The starting design is a 76-residue helical minibinder, modelled against the helices and neighbouring loops of an anti-anti-sigma factor from Streptomycetaceae. All structures and binding effects described here are computed, not measured.

Target sequence: MSTQHDAPGDPLAGELPRIVAPHGDLDADTLGPLRHALTEAADAGQVVVLDARGITFADSSFLNLLLSTHQRTDLRVAAVPPQLARLLRIVGVDQVLKVYTTAEEALTA

Starting design: MSVFEEFEDEEDRELLDLVVREKEYFEPLREVLEEKGKISFEKVFRYVEKLRENFSEEELRKEGEKAKRRWKARRQ

Folding the sequences together gives this model.
């Protein structure tokens, strides 16, 4: 008899993971597509898995984008290349972000 | 003084140059990291503050460009 549910529509619609896998150098000139994808996913309330294996360079503009996305939705970062991982560690961003060895691990967290 | 001792590794200092050169990107990072209360972030922020007190924005930007070139060279 207890079929009462006041859930507003589909409560899972915004929880489907979104995988974003940028490649190449990420700086102010090249960050636009990534910013758009992350903003769109955050607006939808999606879990975001950022697969970082293809990133060859990143600077503070990328770090800011990650942190701003982290504040808006569940951001998971995976497969961070060694020098980028060192940057995250030196700044301490790795203590704020959820970092995984592989995208598969991030998807199943 | 003690901040310099904590960043003795030249590669670590070079990586920090990528962060400190862009003030408009650093301030949002600072707010989030300070909210989390992580002590290691304080050391980085003190180092950054000393750099900004002693060098112009243009000098800091030029150092960041050098750091980027060194990062890409190490990918070899």
């Amino acid at each position: 008899m207890s079929t009462q549910h006041d859930a507003p529509g589909d409560p899972l619609a915004g929880e489907l993971p979104r995988i974003v896998a940028p490649h190449g150098d990420l700086d102010a000139d090249t960050l636009g597509p990534l910013r758009h994808a992350l903003t769109e996913a955050a607006d939808a309330g999606q879990v975001v898995v950022l697969d970082a294996r293809g990133i060859t360079f990143a600077d503070s503009s990328f770090l800011n984008l990650l942190l701003s996305t982290h504040q808006r939705t569940d951001l998971r970062v995976a497969a961070v290349p060694p020098q980028l991982a060192r940057l995250l560690r030196i700044v301490g961003v790795d203590q704020v972000l959820k970092v995984y060895t592989t995208a598969e691990e991030a998807l199943t967290a | 003084m003690s901040v310099f001792e904590e960043f003795e590794d030249e590669e670590d200092r070079e990586l920090l140059d990528l962060v400190v050169r862009e003030k408009e990107y650093f301030e949002p990072l600072r707010e989030v990291l300070e909210e989390k209360g992580k002590i290691s972030f304080e050391k980085v922020f003190r180092y950054v503050e000393k750099l900004r007190e002693n060098f112009s924005e243009e000098e800091l930007r030029k150092e960041g460009e050098k750091a980027k070139r060194r990062w890409k060279a190490r990918r070899q």

Near the start of the binder's first helix, Asp9, Glu11 and Asp12 pair with target Arg86, while binder Leu15 and Leu16 cover target Leu87 and Ile90. The second helix runs along the target from Ser60 to Gln71. From the fourth, Trp71 lies against target Phe57, and Lys68 and Lys72 reach target Asp27 and Asp25.

What happens with D9Y, in the loop before the binder's first helix?

Binder Asp9 forms a salt bridge with target Arg86. The variant is predicted to bind much more weakly than the start, which remains the running best. The model cannot place it reliably, so its contacts are unknown, but losing a negative charge beside the arginine is a plausible cause.

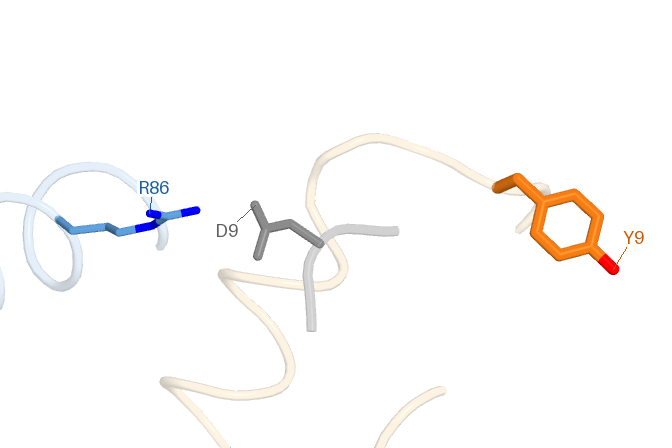
D9Y is laid onto the earlier design's pose, with the old side chain gray, the new one orange and target Arg86 blue. Dashes in these pictures mark polar contacts in a single prediction; some don't hold up in repeat predictions, and the text doesn't count them.

How does K38I fare?

Lys38, in a binder loop, only grazes target Gln95. The change is predicted to improve binding greatly, and this variant becomes the running best. Ile38 rests against target Gly92, Gln95 and Val96, although binder Leu29 leaves target Leu67. A branched hydrocarbon probably suits this largely nonpolar patch better than a flexible, charged lysine.

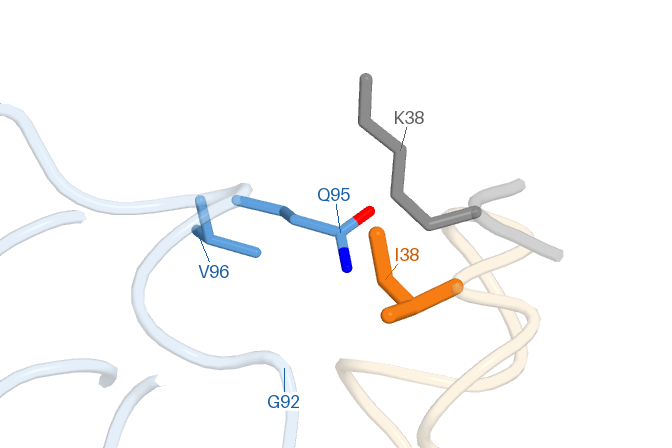
K38I is shown with target Gly92, Gln95 and Val96.

What does reversing a charge with R74E do?

Arg74, on the binder's fourth helix, brushes target Gln83. By the model, the variant is less likely to bind than the running best, so arginine stays. Glu74 makes the same marginal contact, which leaves the result unexplained, though repulsion from the acidic target residues near this helix could contribute.

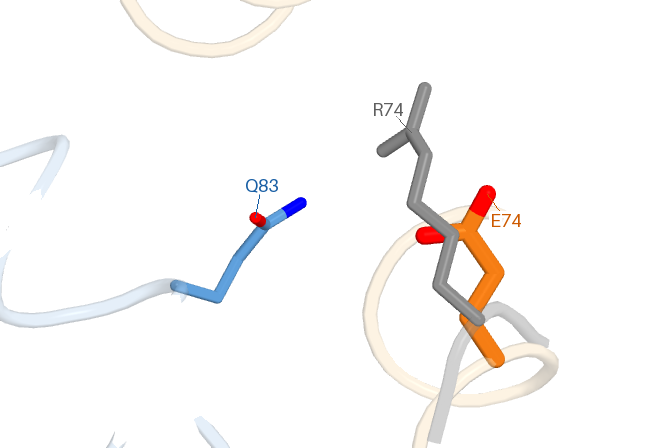
R74E appears beside target Gln83.

What if E11D and F41Y are made together?

Binder Glu11 hydrogen-bonds to target Gln83 and lies along Arg86 in a salt bridge, while Phe41, in a binder loop, touches target Val91. The pair is predicted to impair binding and is dropped. Asp11 retains only the salt bridge, Tyr41 still meets Val91, and binder Leu29 regains target Leu67. The shorter acid may lack reach, or the added hydroxyl may be unwelcome; the two cannot be separated here.

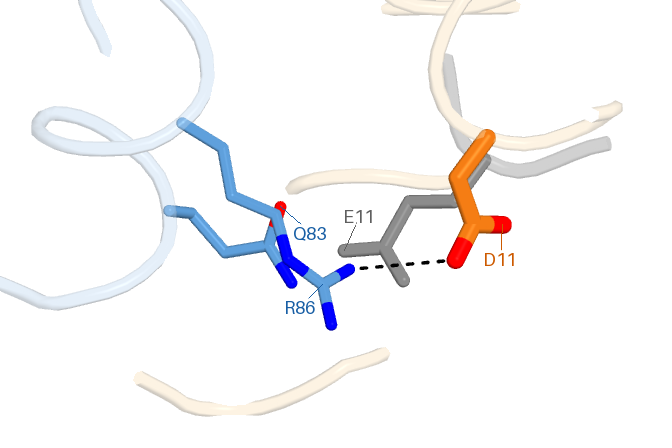
E11D is shown with target Gln83 and Arg86.

How does the binder's second helix respond to V32K?

Binder Val32 sits against target Leu67. The variant is predicted to bind far more weakly, and valine is kept. Lys32 still reaches Leu67 and binder Leu29 gains packing, but binder Leu15, Leu16 and Arg21 lose contact with target Leu87, Ile90 and Asp59, respectively. A charge beside this nonpolar surface may disturb how the whole binder sits.

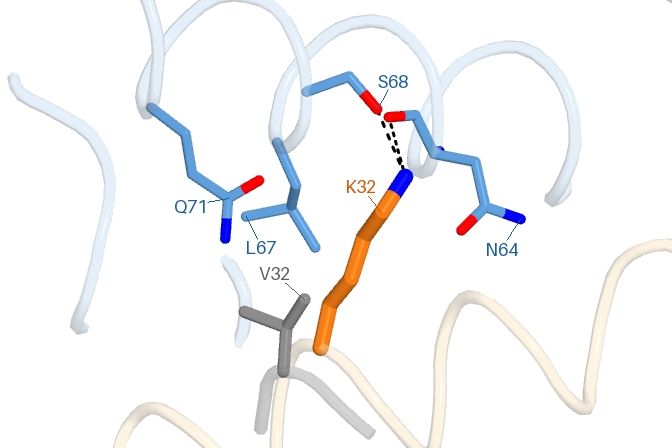
V32K is drawn with target Asn64, Leu67, Ser68 and Gln71.

What comes of combining Y25F and P28L in that helix?

Binder Tyr25 touches target Ala28, Ser60 and Ser61, with a backbone hydrogen bond to Asn64, which binder Pro28 hardly reaches. This variant is predicted to bind more tightly, and both changes are carried forward. The pose shifts: Phe25 settles among target Ser60, Leu63, Asn64, Leu67 and Val93, and Leu28 meets target Leu67 and Ser68. Target Asp59 loses its salt bridge to binder Arg21 but is also freed from the like charge of binder Glu22. Better nonpolar burial and a helix without proline could both help, though this variant alone credits neither.

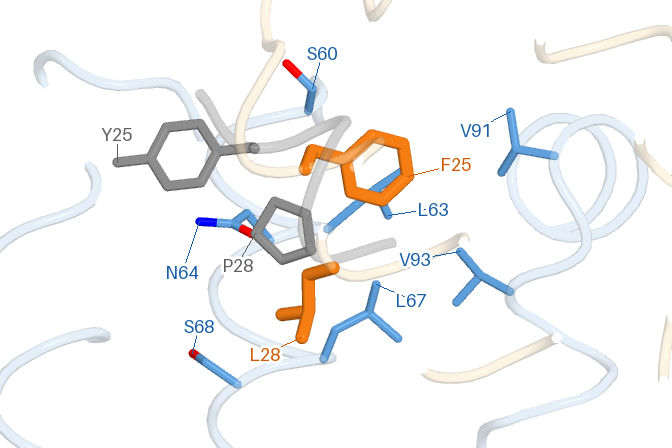
Y25F and P28L appear with target Ser60, Leu63, Asn64, Leu67, Ser68 and Val93, the old binder laid onto the new pose.

Where does E24L lead?

Glu24, also on the binder's second helix, has only a glancing contact with target Asn64. The model rates the variant much less likely to bind, and it is set aside. No dependable pose emerges, and so faint a contact does not explain the loss. Glutamate may matter for keeping this side of the helix polar.

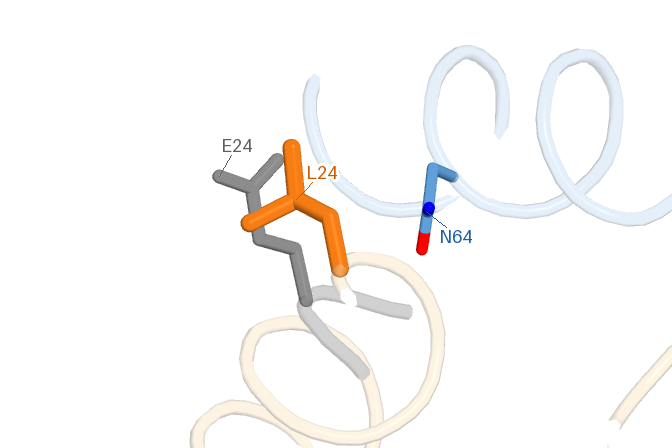
E24L is shown near target Asn64.

What is the effect of D12W with V32N?

Binder Asp12 pairs with target Arg86 and touches Ile90, while binder Val32 now lies against target Val96. Together the changes are predicted to impair binding severely, and neither is kept. Trp12 and Asn32 preserve the packing partners, but the salt bridge from position 12 disappears, even as binder Arg21 regains target Asp59. The lost charge, a polar amide against valine, or both could be responsible.

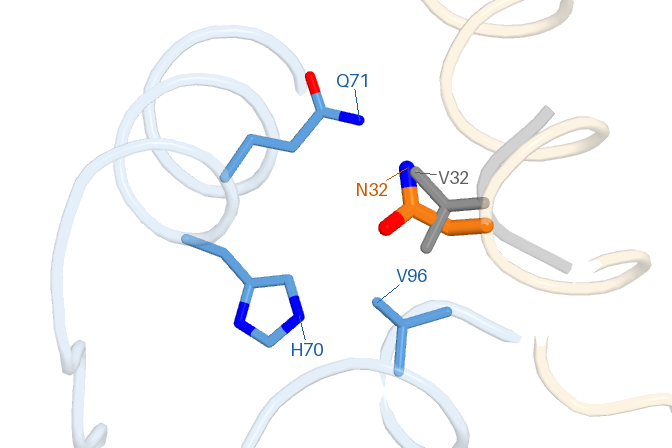
V32N is drawn with target His70, Gln71 and Val96.

How does W71I play out on the fourth helix?

Binder Trp71 contacts target Phe57, Gln83 and Leu84 and hydrogen-bonds to the backbone of Thr56. The variant is predicted to bind much more weakly, so tryptophan stays. Ile71 reaches only Phe57, which binder Lys72 now also touches. Isoleucine has no side-chain hydrogen-bond donor and is probably too small to fill the indole's place.

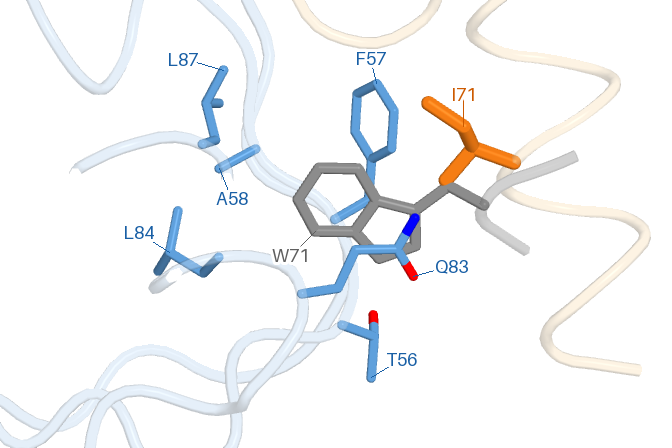
W71I appears among target Thr56, Phe57, Gln83 and Leu84.

What about shortening an acid with E22D?

Glu22, in the loop before the binder's second helix, leans on target Ser60. The variant is more likely to bind, by the model, and becomes the running best. Asp22 keeps that contact and adds a hydrogen bond to Ser60, while binder Val32 picks up target Gln71. The shorter side chain seems to hold its carboxylate at a better distance from the serine.

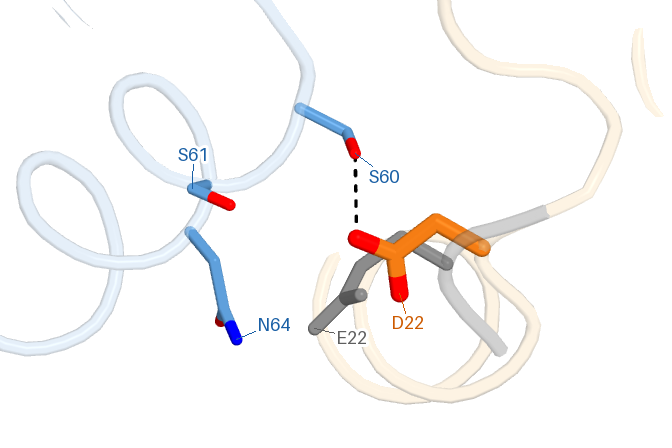
E22D is shown with target Ser60, Ser61 and Asn64.

What happens when F25Y puts the hydroxyl back?

Binder Phe25 is surrounded by target Ser60, Leu63, Asn64, Leu67 and Val93. The change is predicted to impair binding greatly and is not kept. Tyr25 leaves Ser60 and hydrogen-bonds to the backbone of target Val91, while binder Leu16, Val19 and Leu29 each lose nonpolar packing, despite gains elsewhere. Accommodating the hydroxyl apparently costs more than its bond returns, which suggests that Y25F contributes to the earlier paired gain.

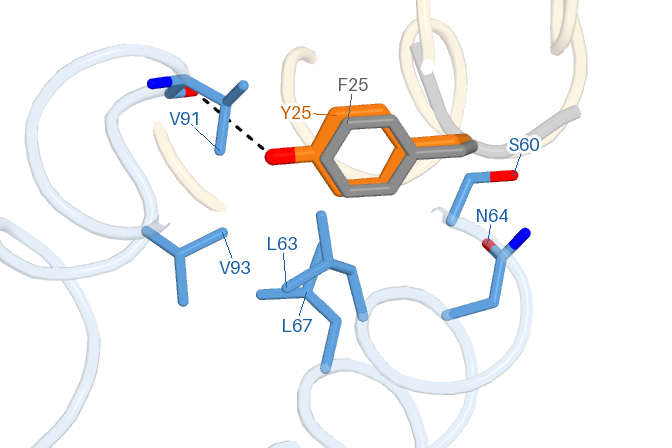
F25Y is drawn with target Leu63, Asn64, Leu67, Val91 and Val93.

How does L28H compare with the running best?

Binder Leu28 lies over target Leu67 and Ser68. The variant is predicted to bind about as tightly, and leucine remains. His28 holds those contacts and adds hydrogen bonds to target Asn64 and Gln71. These may merely replace bonds that the same groups would make with water.

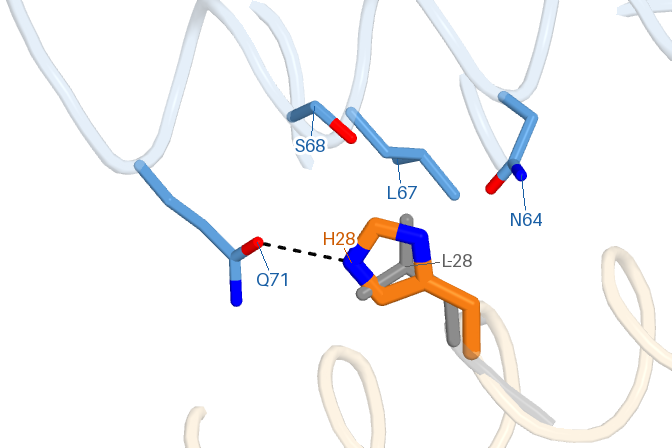
L28H appears with target Asn64, Leu67, Ser68 and Gln71.

And L29Y, one position along?

Binder Leu29 touches target Leu67 and Val91. The variant is predicted to bind more weakly and is dropped. Tyr29 extends to target Gly92 and Val93 and hydrogen-bonds to the backbone of Val91 and Gly92, but binder Leu15, Val19 and Ile38 lose target Ile90, Leu87 and Gln95, respectively. The larger ring may win its local contacts by prying other parts of the interface apart.

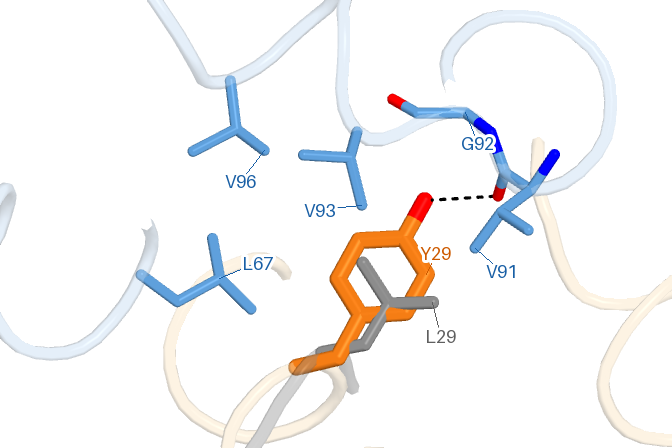
L29Y is shown with target Leu67, Val91, Gly92 and Val93.

What does F25K do?

Binder Phe25 occupies the site lined by target Leu63, Leu67 and Val93. By the model, the variant is less likely to bind, so phenylalanine stays. Lys25 lies instead by target Ser60 and Ser61, with a backbone hydrogen bond to Asn64, and binder Asp22 loses its hydrogen bond to Ser60. The charged side chain presumably avoids the nonpolar site and forfeits the ring's packing.

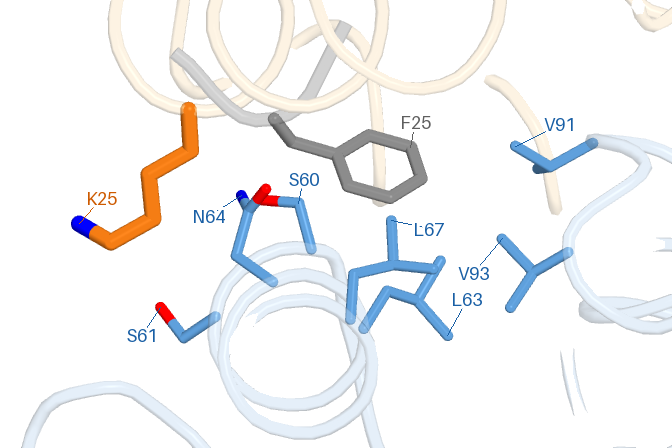
F25K is drawn with target Ser60, Ser61, Leu63, Asn64, Leu67 and Val93.

How does the design respond to L28M?

Binder Leu28 again starts out against target Leu67 and Ser68. Predicted binding is essentially unchanged, and the running best stands. Met28 touches the same residues. Taken with the histidine variant, this suggests a tolerant position where side chains of roughly this size serve equally well.

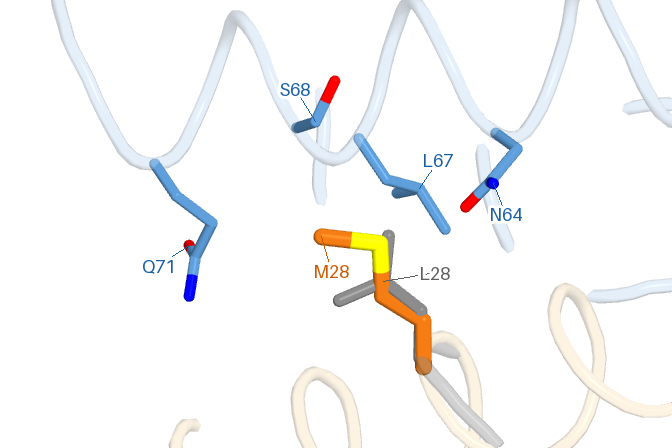
L28M appears beside target Leu67 and Ser68.

What follows from F41V?

In the running best, binder Phe41 spreads over target Ile90, Val91, Gly92 and Gln95. The model finds the variant about as likely to bind, and it is not carried forward. Val41 only skims that surface, while target Leu87 trades contact with binder Val19 for Trp71. The ring's packing seems to add little, although the contacts do not show why.

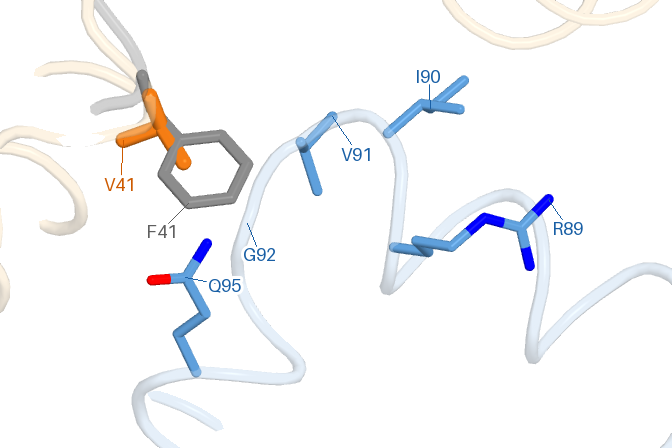
F41V is shown with target Ile90, Val91, Gly92 and Gln95.

What is the result of R75A?

Arg75, on the binder's fourth helix, forms a salt bridge with target Asp25 and both touches and hydrogen-bonds to Thr56. The change is predicted to leave binding about the same, and arginine is retained. Ala75 makes no lasting target contact, but binder Lys68 now pairs with Asp25, which may compensate.

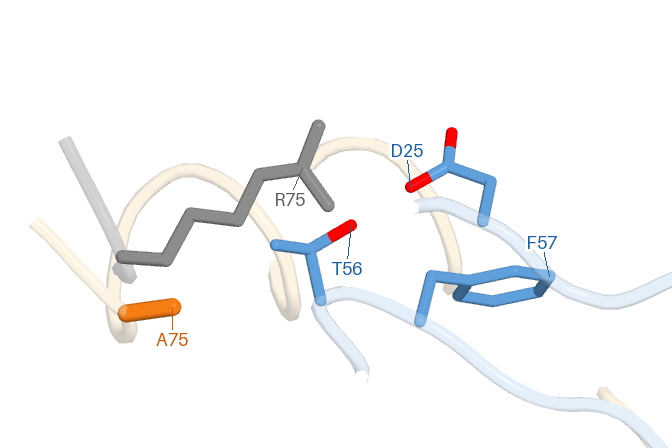
R75A is drawn with target Asp25, Thr56 and Phe57.

Which design ranks highest overall?

It carries E22D, Y25F, P28L and K38I, has a confidently modelled interface, and is predicted to bind much more tightly than the start.

Its sequence: MSVFEEFEDEEDRELLDLVVRDKEFFELLREVLEEKGIISFEKVFRYVEKLRENFSEEELRKEGEKAKRRWKARRQ

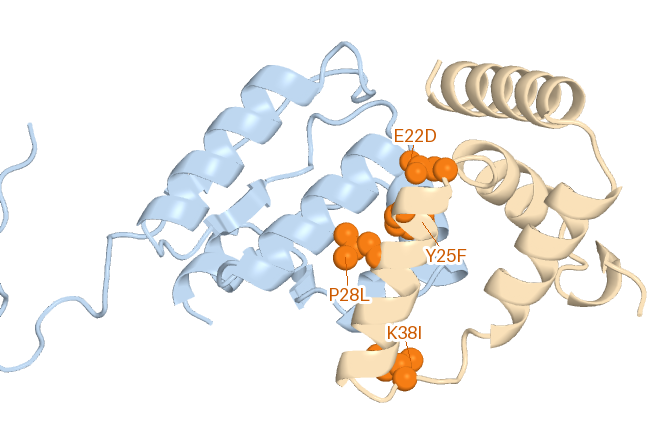
The whole final complex has the target in pale blue, the binder in pale orange and the side chains that differ from the start as orange spheres.

What does this target want from a binder?

The predictions favor well-fitted nonpolar side chains across the target surface formed by Leu63, Leu67 and Val91 to Val96. On the binder, that means phenylalanine at 25, leucine at 29, valine at 32 and isoleucine at 38. They also favor tryptophan at binder position 71 against target Thr56 and Phe57, aspartate at 22 beside target Ser60, and acids around target Arg86, most clearly binder Asp9. Binder positions 28, 41 and 75 appear more forgiving.

The predictions disfavor lysine at binder position 25 or 32, and tyrosine at 25 or 29 even though it adds hydrogen bonding. They also count against E24L and R74E, so a binder residue that scarcely meets the target is not necessarily free to change.